Client: The target is an ArsR family bacterial regulatory protein from Thiotrichales: MSSITNFLKVISDKNRLIILYVLNKNTLCVCDIQKLISLTQGALSIQLKNLVTTGLLESFKQGKWVFYKLDKNIPKYQLNILNELFKQVDKDEEVQQIISRLEISEICKI

The starting design is an 87-residue minibinder: PPPLSPAARARVLRRLLLEMHHYYLQGRPEPELRGTEDYREARAVLAAMSDEEIEQLAALFERDNPELFRRVMRRLAREDRRARRAA

In silico complex, binder last:
Amino acid sequence: MSSITNFLKVISDKNRLIILYVLNKNTLCVCDIQKLISLTQGALSIQLKNLVTTGLLESFKQGKWVFYKLDKNIPKYQLNILNELFKQVDKDEEVQQIISRLEISEICKI
Amino acid sequence: PPPLSPAARARVLRRLLLEMHHYYLQGRPEPELRGTEDYREARAVLAAMSDEEIEQLAALFERDNPELFRRVMRRLAREDRRARRAA
């Protein structure tokens, strides 16, 4: 039961849900994610590390950059819940306006 | 010195994570850094995490930088003890 409640607590944050939503379709570095989230870089880095330690994101280094994507090993029930939440985020006008301005940095591609 | 109580450990670990974060470890924490929006937002993010999230995140920092972790942990535990006496 505690793993279920911990998962629910983790995803109940607006910024965390937006991060997960965007990374469901993209592999991004901190600088690109920061363009989408109204958090300072320090606060964002802590959120991203927390999402890694909770098992929702994985990270890897390519050159000097750290990239993030959804963890391949997310338990099936958690991924199902996330996908249902993402369907609601698809309808969120504020979020869609934010992500419509996404431009993946050429630095993060290298 | 004796082990930190669970409550003291949770306080100390949140401070440790704030200081070991890349922005605050590239230079020594200073009053103007503690007054910045970045510092305030990072502290708020850490405060909102559960103690379990804090322990898991701290374990990552300890694994990656064990000597630095130990030094910062000792200093902050000492500071926490002094702050509790003054209160």

Where does it sit?

Consultant: On a mostly helical site, with the binder's Val45, Leu46 and Met49 gathered around target Ile46. Binder Asp38 and Glu41 hydrogen-bond around target Thr40, in a loop, and binder Glu53 forms a salt bridge with target Arg16. All structures and binding outcomes here come from computation, with nothing measured in the lab.

Client: Each variant changes the parent, our best binder so far. What's the verdict on H21F with Q56M?

Consultant: Unfavourable, with much weaker predicted binding. In helix 1, His21 hydrogen-bonds to the backbone of target Gly42, which phenylalanine cannot do. Gln56, in helix 3, only grazes target Thr53 and Thr54. The variant has no reliable pose, so its contacts are unknown.

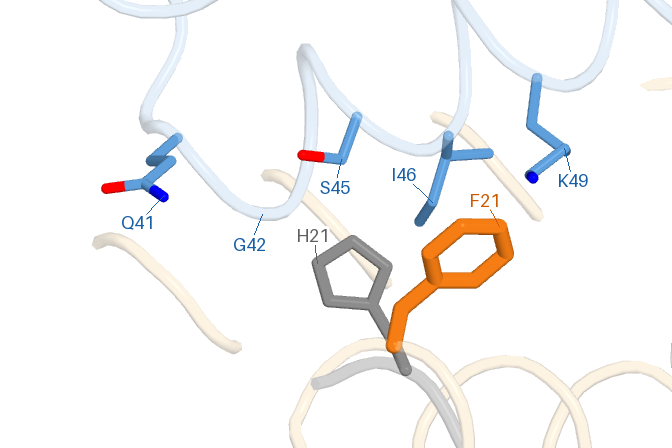
H21F near target Gly42, Ile46 and Lys49, with the old side chain gray, the new one orange and target residues blue. In every panel, a dashed line is a polar contact in that particular model; only those that persist from model to model count as bonds in the text.

Client: Do E37D and A42F make this a weaker binder?

Consultant: Yes, far weaker in the prediction, with no dependable pose. In helix 2, Glu37 rests on target Thr40 and Ala42 on target Ala43. Aspartate may fall short, or phenylalanine may crowd a close fit.

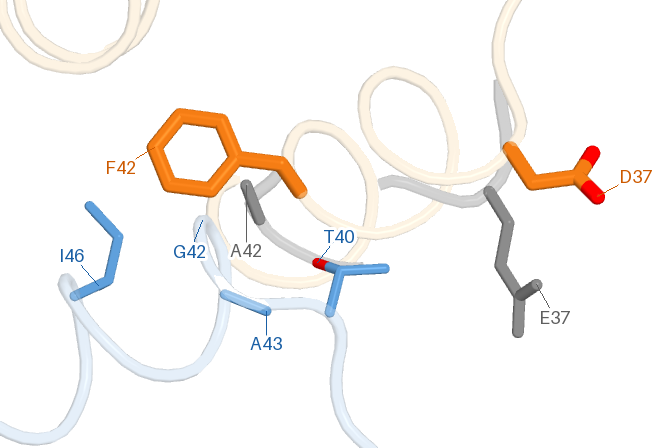
A42F and E37D beside target Thr40, Gly42, Ala43 and Ile46.

Client: Characterise the effect of E53R with L60N.

Consultant: Unfavourable: modelled binding suffers badly, and placement becomes uncertain. Arginine replaces the salt bridge to target Arg16 with a likely repulsion, while asparagine removes a leucine that lies against target Thr53.

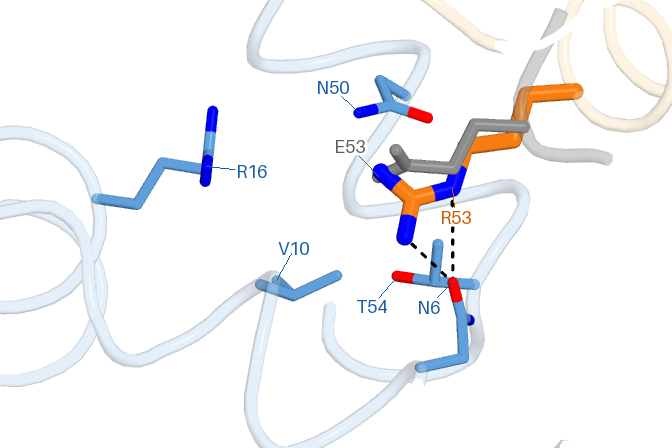
E53R with target Val10, Arg16 and Asn50.

Client: Do H21F, D38E, Q56E and A77R reduce binding?

Consultant: Yes, sharply, by prediction, leaving no trustworthy pose. Besides losing His21's bond, the variant lengthens Asp38, possibly disturbing its hydrogen bonds to target Thr40 and the Gly42 backbone. Binder positions 56 and 77 had little or no contact to lose.

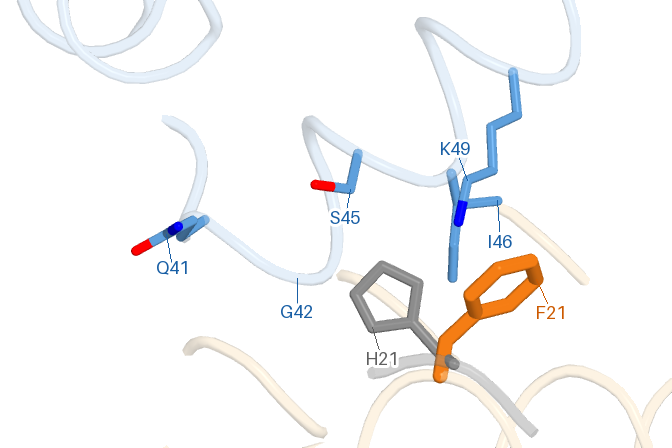
H21F near target Gly42, Ile46 and Lys49, with the variant laid onto the parent's pose.

Client: Are L16A, H21F, Q56M and L60W expected to increase affinity?

Consultant: Yes, an increase is expected, and this becomes the parent. Phe21 gives up the hydrogen bond but packs against target Ile46 and Lys49. Met56 settles on target Thr54, and Trp60 covers target Lys49 as well as Thr53. Aromatic rings plausibly suit that lysine's long hydrocarbon stem. Since H21F and Q56M fare poorly as a pair, the difference lies in L60W, L16A or both, although binder position 16 makes no lasting contact.

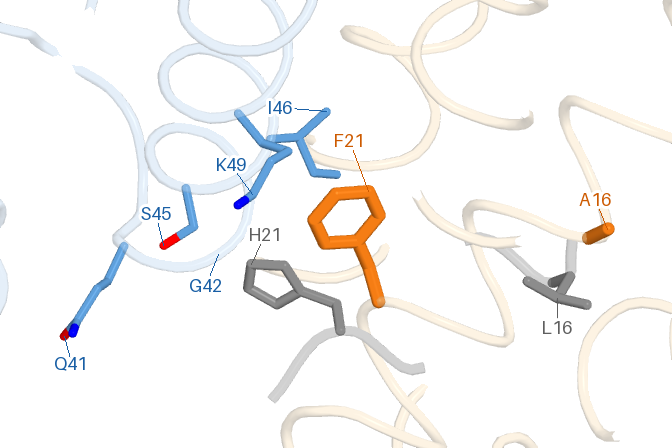
H21F and L16A, with target Ser45, Ile46 and Lys49.

Client: What's the verdict on F21I, E41L, S50A and M56E?

Consultant: Unfavourable, with far weaker computed binding and no settled pose. The binder loses its ring against target Ile46 and Lys49, its methionine on target Thr54, and the carboxylate that bonds to target Thr40's backbone. Any of these could matter. Binder Ser50 was only a glancing contact.

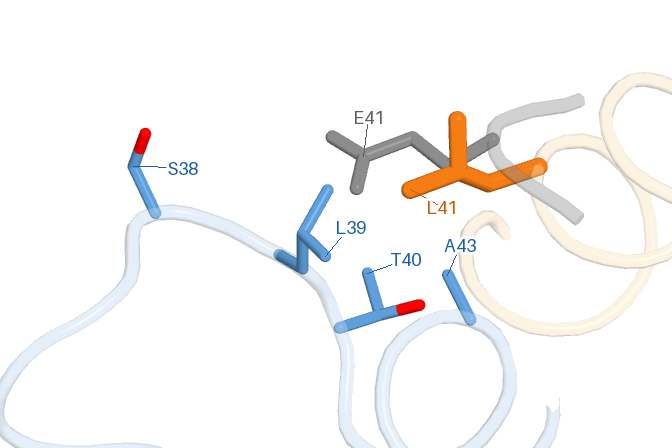
E41L beside target Ser38, Leu39, Thr40 and Ala43.

Client: Do R15A and L25E make it a weaker binder?

Consultant: No, a stronger one is predicted, and both carry forward. Neither position, in helix 1 and the following loop, steadily touches the target before or after, so contacts don't explain the gain.

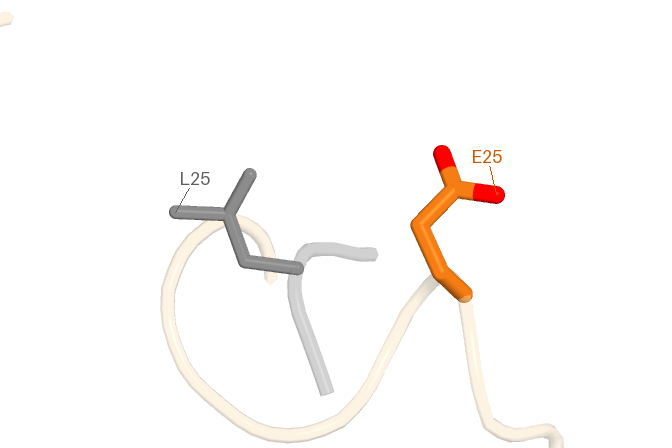
L25E, with the parent laid onto the variant's pose and no target residue close enough to draw.

Client: Characterise the effect of E37R, D38T, M49Q and L57Q.

Consultant: Unfavourable: predicted binding drops steeply, and no pose is convincing. The first two remove acidic side chains beside target Thr40, including the hydrogen-bonding Asp38. The others put polar amides where hydrophobic side chains lay against target Asn50 and Lys49.

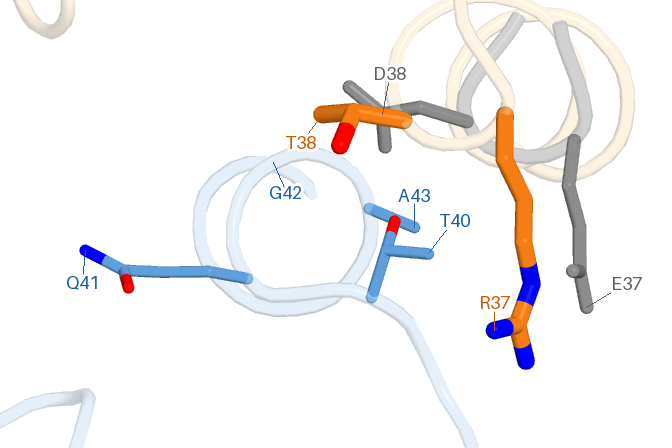
D38T and E37R near target Thr40, Gln41, Gly42 and Ala43.

Client: Do D38E, A42T, E52D and L57M reduce binding?

Consultant: Yes, the prediction falls a long way. Glu38 keeps the backbone bond to target Gly42 but loses the bond to Thr40. Binder Glu37 also leaves that threonine, and Asp52 hardly reaches target Asn6. Thr42 gains a bond to target Ala43's backbone, and Met57 spreads onto target Asn50 and Thr53, but these apparently don't compensate.

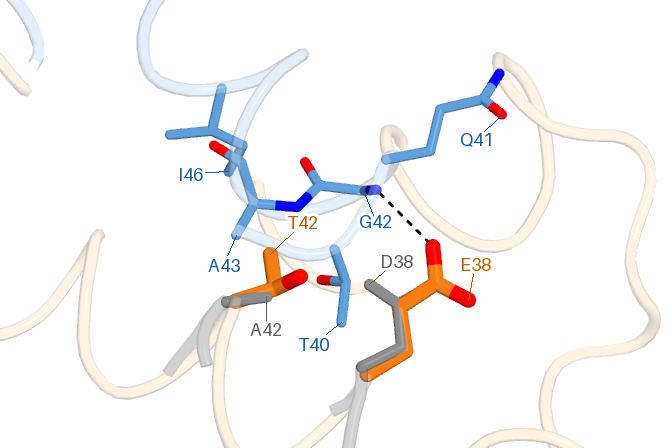
D38E and A42T with target Thr40, Gly42, Ala43 and Ile46.

Client: Are V45K and E52D expected to increase affinity?

Consultant: No; a large decrease is expected, with the pose unresolved. Val45 nestles against target Ile46 and Gln47, where a long, charged lysine probably fits poorly. Shortening Glu52, which touches target Asn6, may contribute.

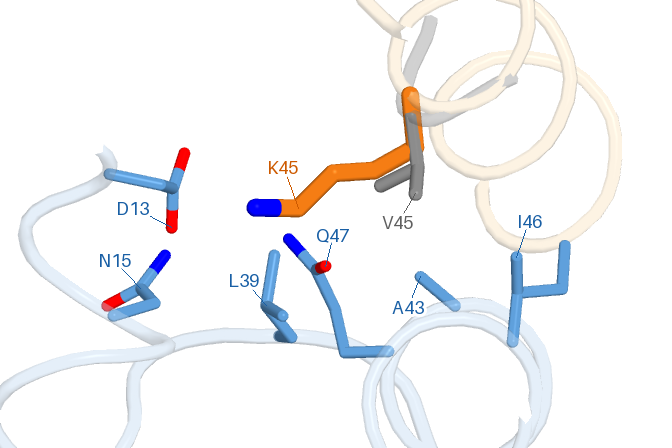
V45K near target Ala43, Ile46 and Gln47, with the variant laid onto the parent's pose.

Client: What's the verdict on F21Y, E41Q, M49V and E52P?

Consultant: Unfavourable, with much weaker modelled binding. Tyr21 keeps target Ile46 but trades Lys49 for Gly42 and Ser45. The shorter Val49 only brushes target Asn50 and Arg16, and binder Glu37 loses target Thr40. Gln41 preserves the old contacts, and Asp38 adds a bond to target Ala43's backbone. Pro52 still touches target Asn6, though it may strain helix 3.

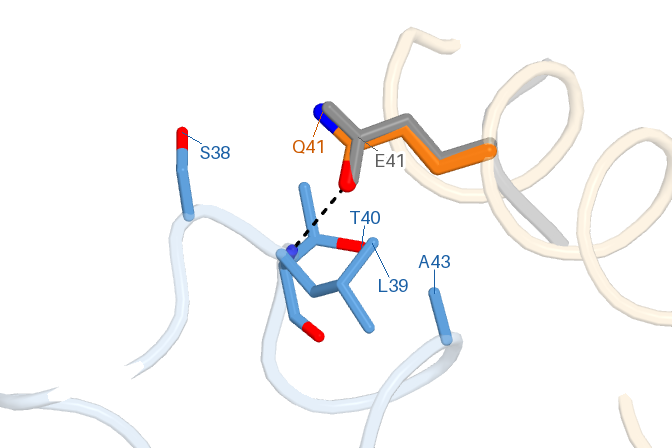
E41Q beside target Ser38, Leu39, Thr40 and Ala43.

Client: Do F21M, E52Q, M56S and L57E make it a weaker binder?

Consultant: Yes, it's predicted to be far weaker and can't be placed reliably. Losing Phe21 and Leu57 probably strips hydrophobic cover from target Lys49, and a possible charge pair with Glu57 doesn't rescue it. Serine also offers target Thr54 less surface than methionine.

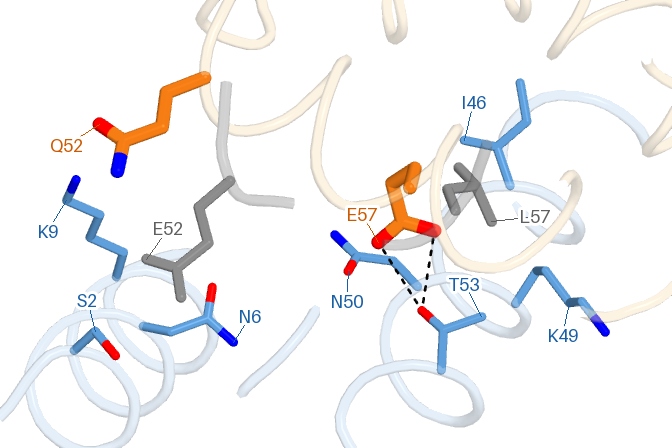
L57E and E52Q with target Asn6, Lys49, Asn50 and Thr53.

Client: Characterise the effect of F21V, H22T, E52L and E53V.

Consultant: Neutral: predicted binding is about the same, and the parent stays. The pose differs, however. Val21 now lies on target Ile4, which Thr22 skims, while Leu52 and Val53 have no stable contact. The salt bridge to target Arg16 is gone, but this says little about its value in the parent's pose.

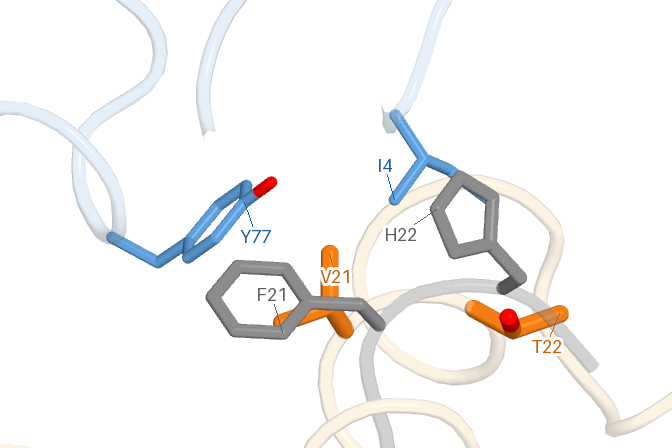
F21V and H22T near target Ile4 and Tyr77, with the parent laid onto the variant's pose.

Client: Do D38E, M49L, E52A and W60D reduce binding?

Consultant: Yes, heavily in the prediction, with no credible pose. Aspartate cannot replace tryptophan's broad face over target Lys49 and Thr53, and Asp38 is lengthened again. The binder side chains touching target Asn50 and Asn6 change too, so the cause isn't isolated.

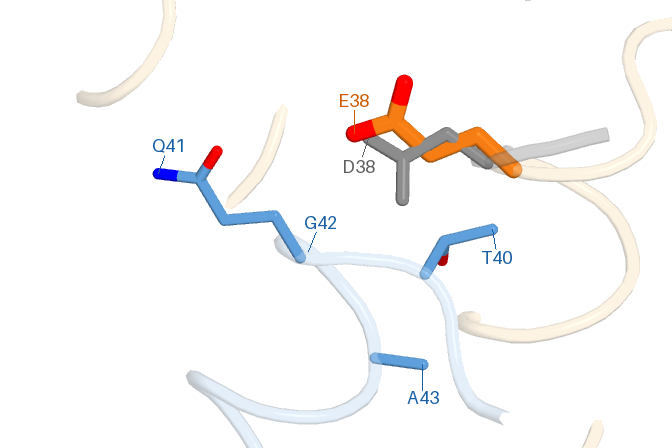
D38E beside target Thr40, Gln41, Gly42 and Ala43.

Client: Are H22L and V45Y expected to increase affinity?

Consultant: No; a steep decrease is expected, and the pose is in doubt. Binder His22 has no regular contact, making position 45 the likelier cause. Tyrosine, like lysine, may be too large for valine's place against target Ile46 and Gln47.

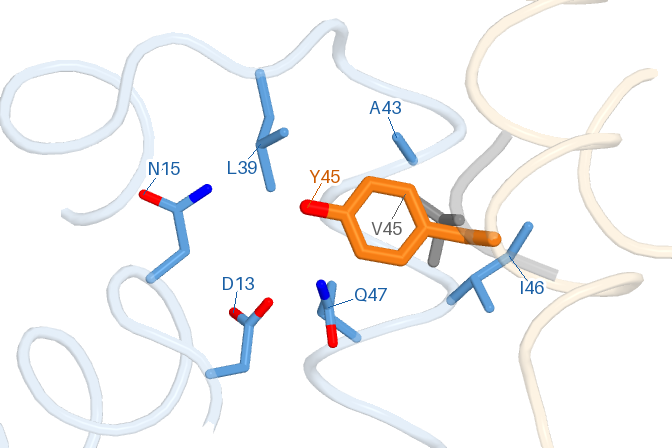
V45Y near target Leu39, Ala43, Ile46 and Gln47.

Client: What's the verdict on E41V with L46K?

Consultant: Unfavourable, with far weaker predicted binding and no clear placement. Valine's side chain cannot hydrogen-bond to target Thr40's backbone, and lysine brings a charge to where leucine met target Ile46.

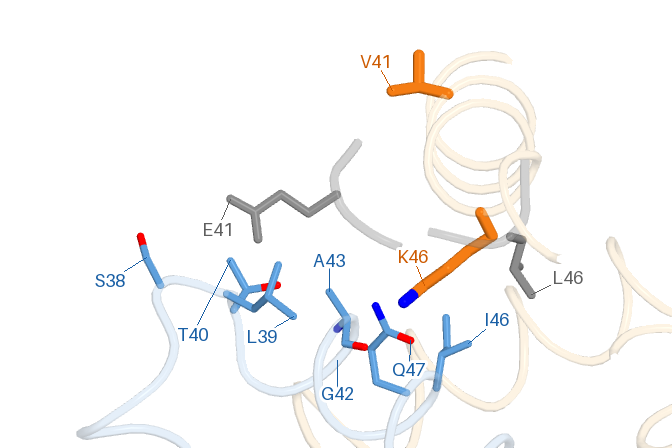
E41V and L46K near target Leu39, Thr40 and Ile46, with the variant laid onto the parent's pose.

Client: Do E41D and L46K make it a weaker binder?

Consultant: Yes, much weaker as modelled, again without a secure pose. Keeping an acid at binder position 41 doesn't help. That casts suspicion on the shared L46K, although aspartate may also be too short to reach target Thr40.

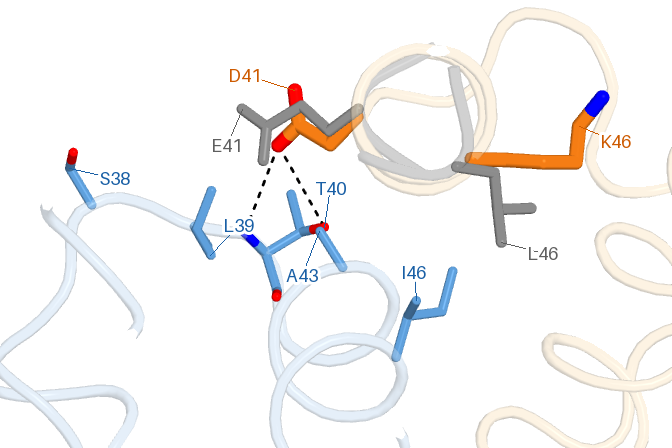
E41D and L46K near target Leu39, Thr40 and Ile46.

Client: Characterise the effect of M20Y with Q26N.

Consultant: Favourable: predicted binding improves greatly, and both are kept. Neither position, in helix 1 and the loop after it, holds a target contact before or after, and binder Glu41 even loses its packing on target Leu39. The contacts leave this gain unexplained.

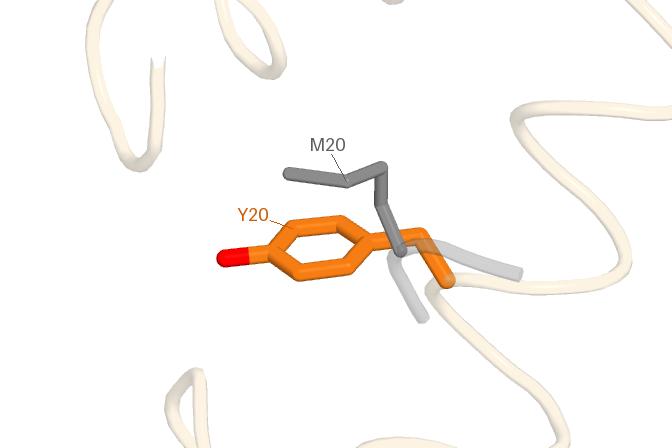
M20Y, with no target residue close enough to draw.

Client: Which design is best overall?

Consultant: That last variant, predicted to bind far better than the start, with a confidently modelled interface. It carries R15A, L16A, M20Y, H21F, L25E, Q26N, Q56M and L60W: PPPLSPAARARVLRAALLEYFHYYENGRPEPELRGTEDYREARAVLAAMSDEEIEMLAAWFERDNPELFRRVMRRLAREDRRARRAA

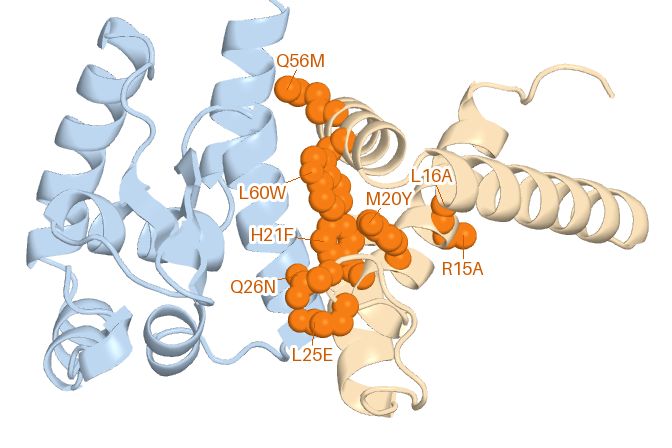
The final complex, with the target pale blue, the binder pale orange and side chains that differ from the start as orange spheres.

Client: So what does this target want from a binder?

Consultant: The predictions favour hydrophobic cover over target Ile46 and Lys49: a compact Val45, leucines at 46 and 57, and aromatic Phe21 and Trp60. Flanking these, binder Met49 and Met56 lie on target Asn50 and Thr54.

Around that patch, they favour keeping Asp38 and Glu41 to hydrogen-bond with target Thr40 and Gly42, and Glu53 to pair with target Arg16 and Asn50. In the final model, binder Glu25 also bonds to target Gln41, and binder Arg34 packs against it. Positions without direct contact can matter too, as M20Y with Q26N shows.

Because the changes come in groups, individual roles remain inferences. The predictions argue against bulk at binder positions 42 and 45, charge at 45, 46, 57 or 60, charge reversal at 53, and lengthening Asp38.